# Nanobody design against a Bacteroidota STAS/SEC14 domain-containing protein

The target was a STAS/SEC14 domain-containing protein from Bacteroidota.

Target sequence: MEKKAHITKIVDDHILYFRFLKGNALENYQVGLQECKDNMALPNVDVIVVVVEDDNTMFNKEMQDIWIMTGDLADQNGLVKWGVVVPSLAKEITIQYLVQGGQDGDRNYEHFISTDEEEVIAWAKSK

Starting nanobody, numbered sequentially along the chain: EVQLQASGGGFVQPGGSLRLSCAASGATSNIHAVGWFRQAPGKEREFVSAIYWYNPNKHYYADSVKGRFTISRDNSKNTVYLQMNSLRAEDTATYYCAWLFRDLTRGSRLYWGQGTQVTVSS

Folding the sequences together gives this model.
């Protein structure tokens, strides 16, 4: 089995925490995002936090489609919050657009993207 | 709601200069950061430059434009600028401004401008 490029755990019994480690391949991010989508269907999960460590990750069409589809599934699974920790302002801007559902996005979840992991975790735990 | 108005694109010869601007109006409280991205036909939209609104000493450039492009903003006009010098054919693209608003109690929101064409050709 190839070493995973991500860490997954449950925080506070209802927050799915997912960390993409520094990786070298787009397919590792595709697999990781698919795993995130599968785990958000768990009945106790209503908040997710995704951490993206690698600033070199290219946001090609396939990656963008996975983020959009994850948002669709998050709405379907009743997600109430989606936080993302990013390595740079460039990624913050790019990922914010995808997570909010585009220019006129109408996602059912609240979202918060920042370069500061402590800030995102505190937001995710807040009511 | 926020309205974004971008301008300054056009046709220029290699080695020339252009200055893009993007002004925000409407509900413009809580500005966090503003950036420029570009997209050439058949390519993905790529990062060009970004600046934090309330800490403008924090600004960033893609490697391909460092030393040639300068981002700046005018707080009194809610306007971001991109000064593009020493333009090359590979800079030909539609340029988009992106405005990131952040409210720590309600979350963040990003708005894209409509884009402005920059064409560098002899």
């Amino acid at each position: 089995m190839e070493k995973k490029a991500h860490i997954t755990k449950i925080v506070d019994d209802h927050i799915l925490y997912f960390r993409f480690l520094k990786g070298n391949a787009l397919e590792n991010y595709q697999v990781g995002l698919q795993e995130c989508k599968d785990n958000m269907a768990l009945p106790n999960v209503d908040v997710i936090v995704v951490v993206v460590e690698d600033d070199n990750t290219m946001f090609n069409k396939e990656m963008q489609d996975i983020w959009i589809m994850t948002g669709d599934l998050a709405d379907q699974n009743g997600l109430v919050k989606w936080g993302v920790v990013v390595p740079s302002l460039a990624k913050e801007i790019t990922i914010q657009y995808l997570v909010q559902g585009g220019q006129d996005g109408d996602r059912n979840y609240e979202h918060f993207i920042s370069t500061d992991e402590e800030e995102v975790i505190a937001w995710a735990k807040s009511k | 709601e926020v309205q974004l108005q971008a301008s300054g694109g056009g046709f220029v010869q290699p080695g020339g200069s252009l200055r893009l601007s993007c002004a925000a109006s409407g509900a413009t409280s809580n500005i966090h950061a503003v950036g420029w991205f570009r997209q050439a036909p058949g390519k993905e939209r790529e990062f060009v430059s970004a600046i934090y609104w309330y800490n403008p000493n924090k600004h960033y450039y893609a490697d391909s434009v460092k030393g040639r492009f300068t981002i700046s903003r005018d707080n009194s006009k809610n306007t971001v600028y991109l000064q593009m010098n020493s333009l090359r054919a590979e800079d030909t693209a539609t340029y988009y401004c992106a405005w990131l608003f952040r409210d720590l109690t309600r979350g963040s929101r990003l708005y894209w401008g409509q884009g402005t064409q920059v064409t560098v050709s002899s």

All structures and binding effects described here were predicted by computer, not measured in a laboratory.

## Candidate 1

Changing the nanobody's tyrosine 52 to arginine and lysine 58 to aspartate in CDR2, with leucine 104 to glycine in CDR3, was predicted to strengthen binding. Arg52 lay against the target's Leu89, as the tyrosine had, and added a salt bridge to nearby Glu92. Asp58 also reached Leu89, while position 104 lost only glancing contacts. The new charge pair was a plausible contributor, though the changes were not tested separately. This candidate became the parent sequence, the basis for further changes and comparisons.

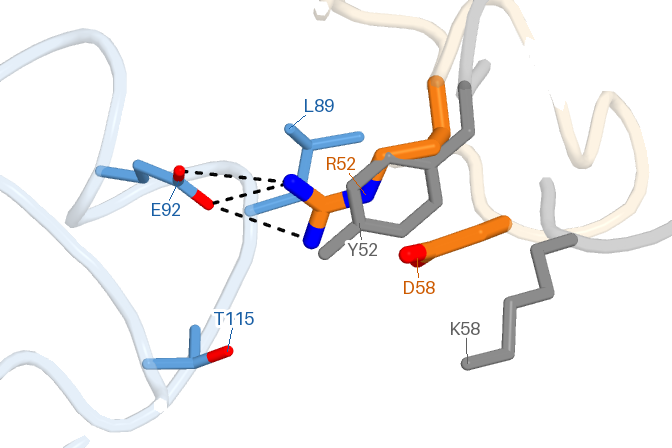
Tyrosine 52 to arginine and lysine 58 to aspartate near target Leu89 and Glu92, with old side chains gray, new ones orange and target residues blue. The close-ups each come from a single predicted structure, whose polar contacts are dashed; the discussion ignores those that don't recur across predictions.

## Candidate 2

With serine 108 to arginine in CDR3, the candidate ranked lower than the parent sequence. Ser108 had hydrogen-bonded to the target's Gln96 and to the backbone of its strand at His111 and Ile113. Arginine gained a salt bridge to target Glu92 but lost the His111 bonds and the side-chain bond to Gln96. The nanobody's Arg102 also lost its bridges to Glu92 and Glu119, suggesting that the long newcomer crowded an existing network.

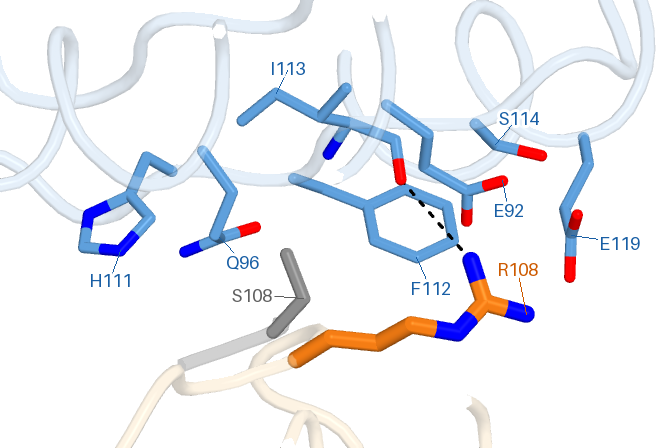
Serine 108 to arginine beside target Glu92, Gln96, His111 and Ile113.

## Candidate 3

Three CDR3 changes, leucine 100 to isoleucine, arginine 102 to leucine and arginine 106 to leucine, were predicted to weaken binding greatly. Ile100 no longer touched target Glu92, and Leu106 rested on target Glu110. Leu102 kept contact with the target's Phe112 but could not reproduce arginine's salt bridges to Glu92 and Glu119 or its hydrogen bond to the Ile113 backbone. Removing a positive charge from this acidic patch was the likeliest cost.

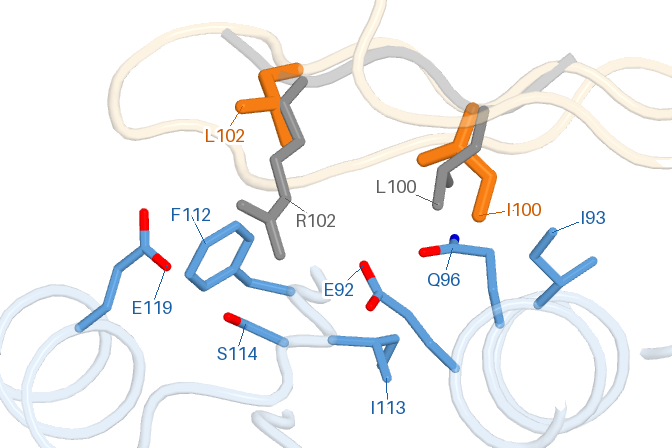
Leucine 100 to isoleucine and arginine 102 to leucine near target Glu92, Phe112 and Glu119.

## Candidate 4

A candidate combining arginine 52 to lysine, arginine 106 to phenylalanine and glycine 107 to leucine was predicted to bind worse. Lys52 still touched target Leu89 but, despite its charge, made no bridge to Glu92, perhaps because it lacked arginine's reach. Phe106 only grazed the target, and Leu107 found no lasting contact. The nanobody also shifted, and its Arg102 lost the bridge to target Glu119.

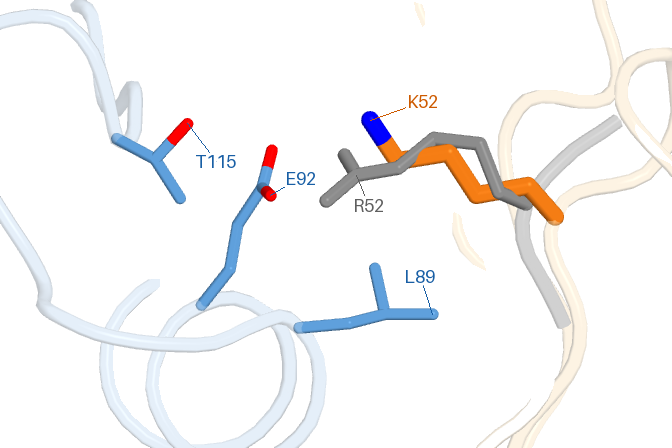
Arginine 52 to lysine beside target Leu89 and Glu92.

## Candidate 5

Alanine 50 to lysine in CDR2, together with leucine 100 to methionine and arginine 109 to serine in CDR3, ranked far lower. No reliable binding arrangement emerged, so the new contacts could not be read. Ala50 had sat against the target's hydrophobic Leu89, where a long, charged lysine might fit poorly, but the other changes could also have been responsible.

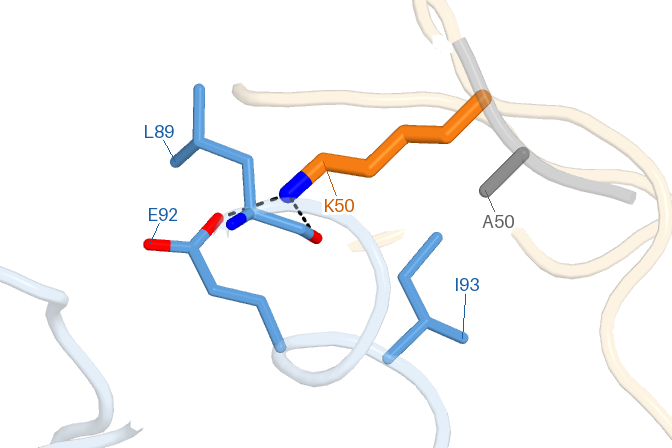
Alanine 50 to lysine near target Leu89, Glu92 and Ile93.

## Candidate 6

On its own, leucine 110 to proline in CDR3 was predicted to make binding much weaker. Leu110 had leaned on the target helix at Tyr97 and hydrogen-bonded through its backbone to Gln100. Proline, which has no backbone amide hydrogen, touched Gln96 and Gln100 but lost both original interactions. The nanobody's Ser108 also lost its backbone bond to Gln96, suggesting that the rigid ring disturbed the loop.

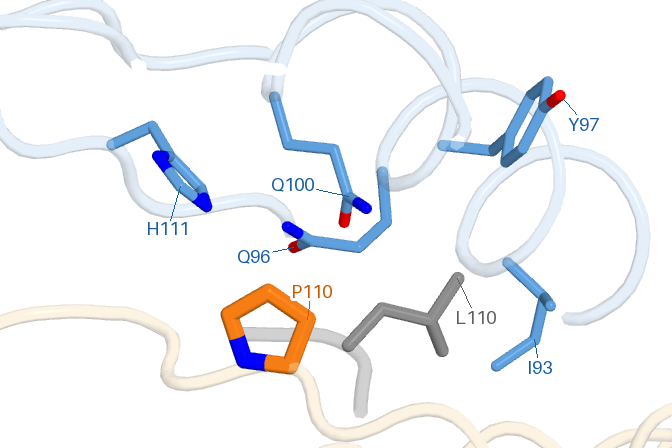
Leucine 110 to proline beside target Gln96, Tyr97 and Gln100.

## Candidate 7

Leucine 110 to phenylalanine ranked lower than the parent sequence. The aromatic ring spread across the target's Ile93, Gln96, Tyr97 and Gln100, but the backbone bonds from nanobody residue 110 to Gln100 and from Ser108 to Gln96 again disappeared. Broader contact apparently did not make up for them.

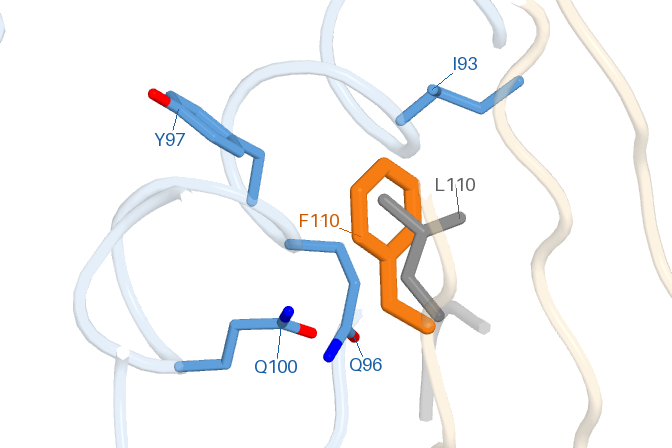
Leucine 110 to phenylalanine against target Ile93, Gln96, Tyr97 and Gln100.

## Candidate 8

Serine 108 to threonine was predicted to improve binding, and this candidate became the parent sequence. Threonine kept serine's hydrogen bonds to the target's Gln96, His111 and Ile113, along with its contact with Phe112. The unchanged contacts did not explain the gain, although a branched side chain may have steadied the strand-like backbone while preserving the hydroxyl.

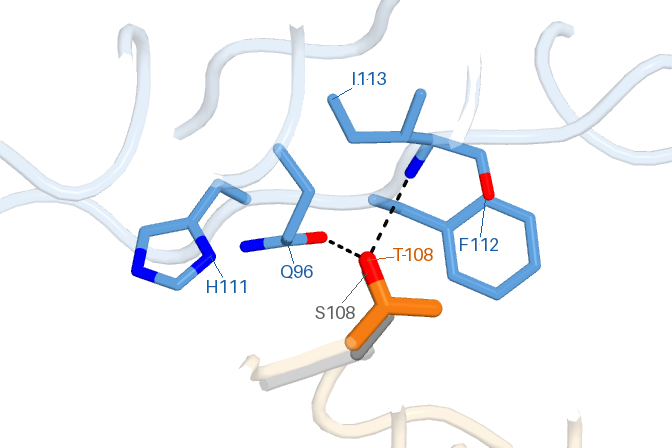
Serine 108 to threonine beside target Gln96, His111, Phe112 and Ile113.

## Candidate 9

Predicted binding stayed about the same with glycine 104 to leucine, glycine 107 to threonine and leucine 110 to threonine, so the parent sequence was retained. Neither Leu104 nor Thr107 engaged the target steadily. Unlike proline and phenylalanine, Thr110 preserved the backbone bond to target Gln100. It also kept contact with Ile93 and Tyr97 and added a hydrogen bond to the Ile93 backbone. The nanobody shifted, however, and its Arg102 lost the bridge to target Glu119, so gains and losses may have cancelled.

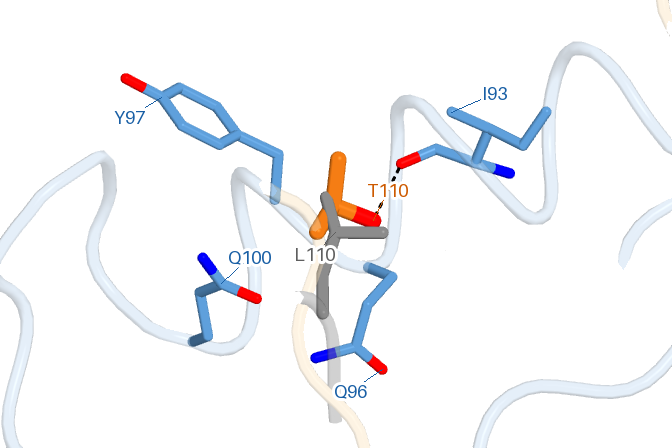
Leucine 110 to threonine near target Ile93, Tyr97 and Gln100.

## Candidate 10

The candidate carrying valine 34 to threonine in CDR1, leucine 100 to arginine and arginine 109 to lysine was predicted to bind far worse. Arg100 added a salt bridge to target Glu92 and hydrogen bonds to Gln96 and the Ile113 backbone. Lys109 lost arginine's bond to the backbone of target Gly105, and Thr34 lost a faint contact with Ile93. These contacts did not readily explain so large a drop, though burying a charge in leucine's place may have been costly.

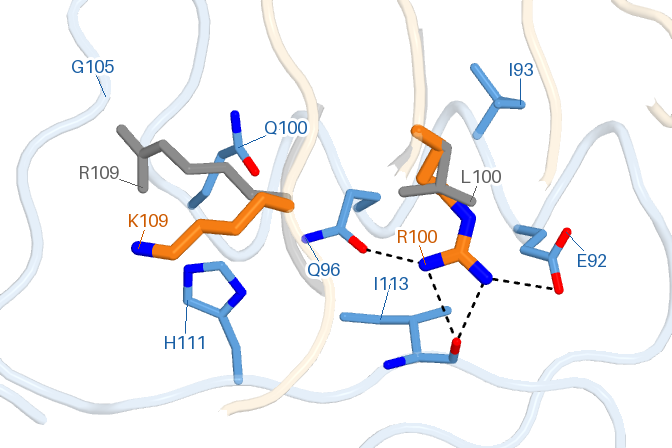
Leucine 100 to arginine and arginine 109 to lysine near target Glu92, Gln96 and Gly105.

## Candidate 11

Arginine 52 to valine, made alone, was predicted to weaken binding sharply. Valine touched the target's Leu89 but could not form the salt bridge to Glu92. Tyrosine and lysine had also touched Leu89 without that bridge, so this was the clearest evidence that the position benefited from pairing with the glutamate.

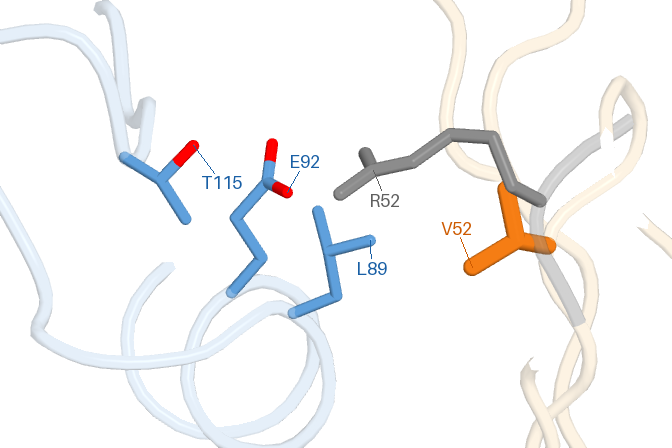
Arginine 52 to valine beside target Leu89 and Glu92.

## Candidate 12

Together, histidine 32 to leucine in CDR1, alanine 50 to glycine and arginine 102 to proline ranked far lower. Leu32 lost histidine's hydrogen bond to target Glu92, and Gly50 only brushed Leu89. Pro102 gave up the bridges to target Glu92 and Glu119 and the contact with Phe112. Stripping polar partners from this acidic patch probably mattered, though no single change could be blamed.

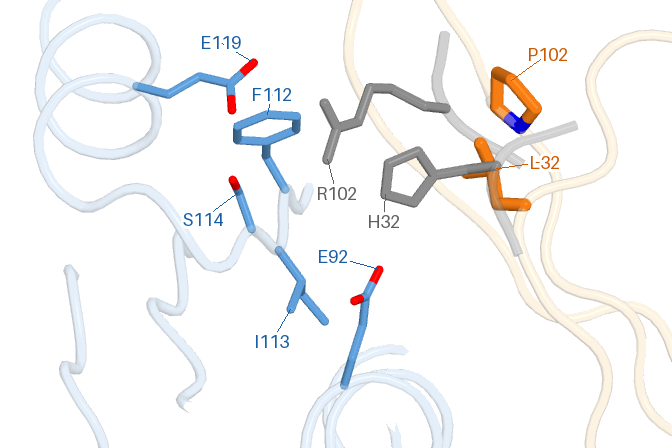
Arginine 102 to proline and histidine 32 to leucine near target Glu92, Phe112 and Glu119.

## Candidate 13

Histidine 32 to asparagine left predicted binding essentially unchanged and was not carried forward. Asparagine's amide took over the hydrogen bond to target Glu92, suggesting that a donor sufficed without the histidine ring. A salt bridge also appeared between the nanobody's Glu44 and the target's Lys61, with no evident benefit.

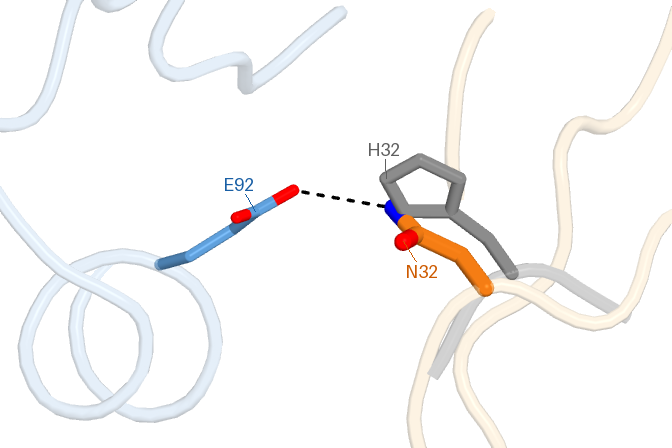
Histidine 32 to asparagine beside target Glu92.

## Candidate 14

With asparagine 57 to aspartate in CDR2, the candidate ranked level with the parent sequence, which stayed in place. Neither residue made sustained contact with the target, so the added charge seemed to have little to act on.

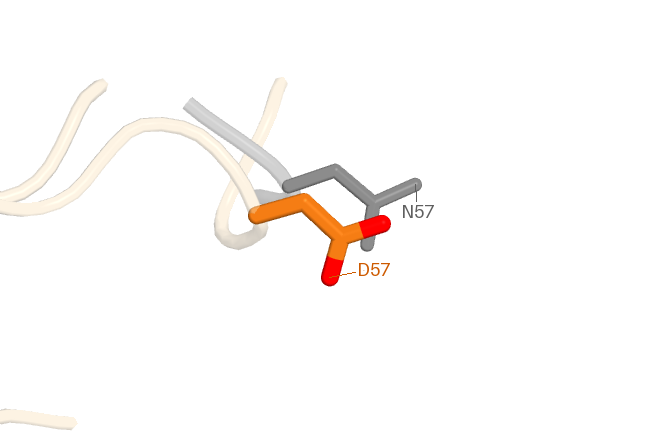
Asparagine 57 to aspartate, with no target residue close enough to be drawn.

## Candidate 15

Asparagine 55 to aspartate in CDR2, with aspartate 103 to glutamate and threonine 105 to valine in CDR3, was predicted to bind more tightly, giving a new parent sequence. Nanobody positions 55 and 103 had no steady target contact before or after, and Val105 kept threonine's backbone hydrogen bond to the target's Trp123. The contacts therefore left the gain unexplained.

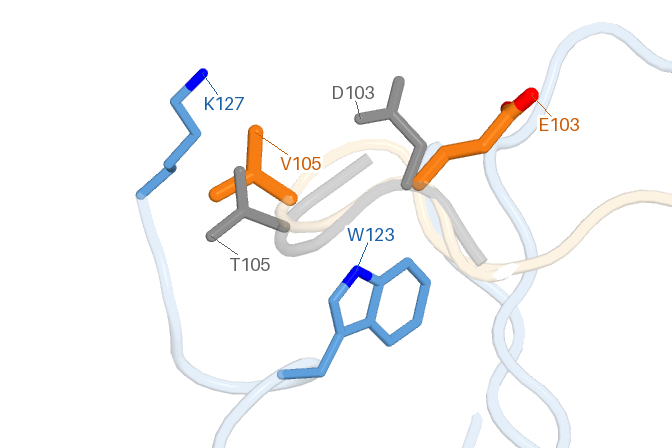
Threonine 105 to valine and aspartate 103 to glutamate, shown with target Trp123 and Lys127.

## Candidate 16

Aspartate 58 to alanine, arginine 106 to serine and glycine 107 to glutamine were predicted to weaken binding greatly. Ser106 gained a hydrogen bond to target Glu110 and contact with Trp123, but Ala58 lost touch with Leu89 and Gln107 made no stable contact. The nanobody shifted, separating its framework Phe37 and Arg45 from target Tyr97 and its Gln39 from target Gln103. Every replacement of Gly107 had coincided with a shift, hinting that the loop needed glycine's flexibility, though it was never changed alone.

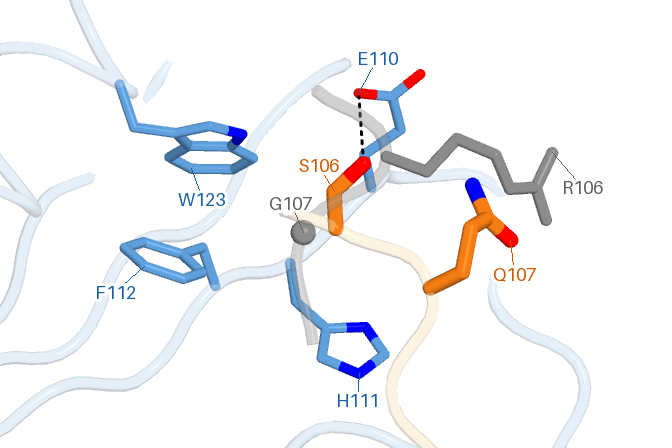
Arginine 106 to serine and glycine 107 to glutamine near target Glu110, His111, Phe112 and Trp123.

## What the predictions favor

Candidate 15 was the best design, ranking far higher than the start with a confidently predicted interface. It carried the changes from candidates 1, 8 and 15.

Final sequence: EVQLQASGGGFVQPGGSLRLSCAASGATSNIHAVGWFRQAPGKEREFVSAIRWYDPNDHYYADSVKGRFTISRDNSKNTVYLQMNSLRAEDTATYYCAWLFREGVRGTRLYWGQGTQVTVSS

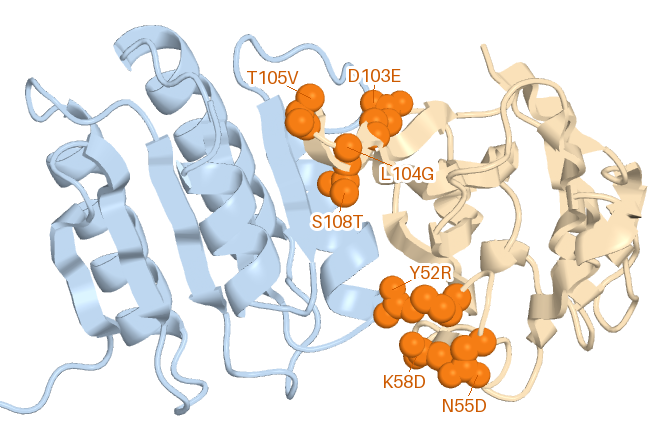
The final complex, with the target pale blue, the nanobody pale orange and side chains that differ from the start as orange spheres.

The predictions favored arginine at nanobody positions 52 and 102, facing the target's Glu92 and Glu119, with a hydrogen-bond donor at 32 also serving Glu92. Position 108 suited a small hydroxyl side chain, preferably threonine, linking target Gln96 to the strand from His111 to Ile113. Position 110 suited leucine, and perhaps threonine, which both preserved the backbone bond to target Gln100.

The hydrophobic helix face at target Leu89, Ile93 and Tyr97 was covered by the nanobody's Ala50, Asp58, Leu100 and framework Phe37, Phe47 and Trp112. Replacements at 50 and 100 fared poorly, though only in combinations, and the framework residues were never varied.

The predictions argued against removing the arginines at 52 and 102, placing arginine at 108, or using proline or phenylalanine at 110. Extra contacts generally brought no predicted benefit when they came at the expense of existing salt bridges or backbone hydrogen bonds.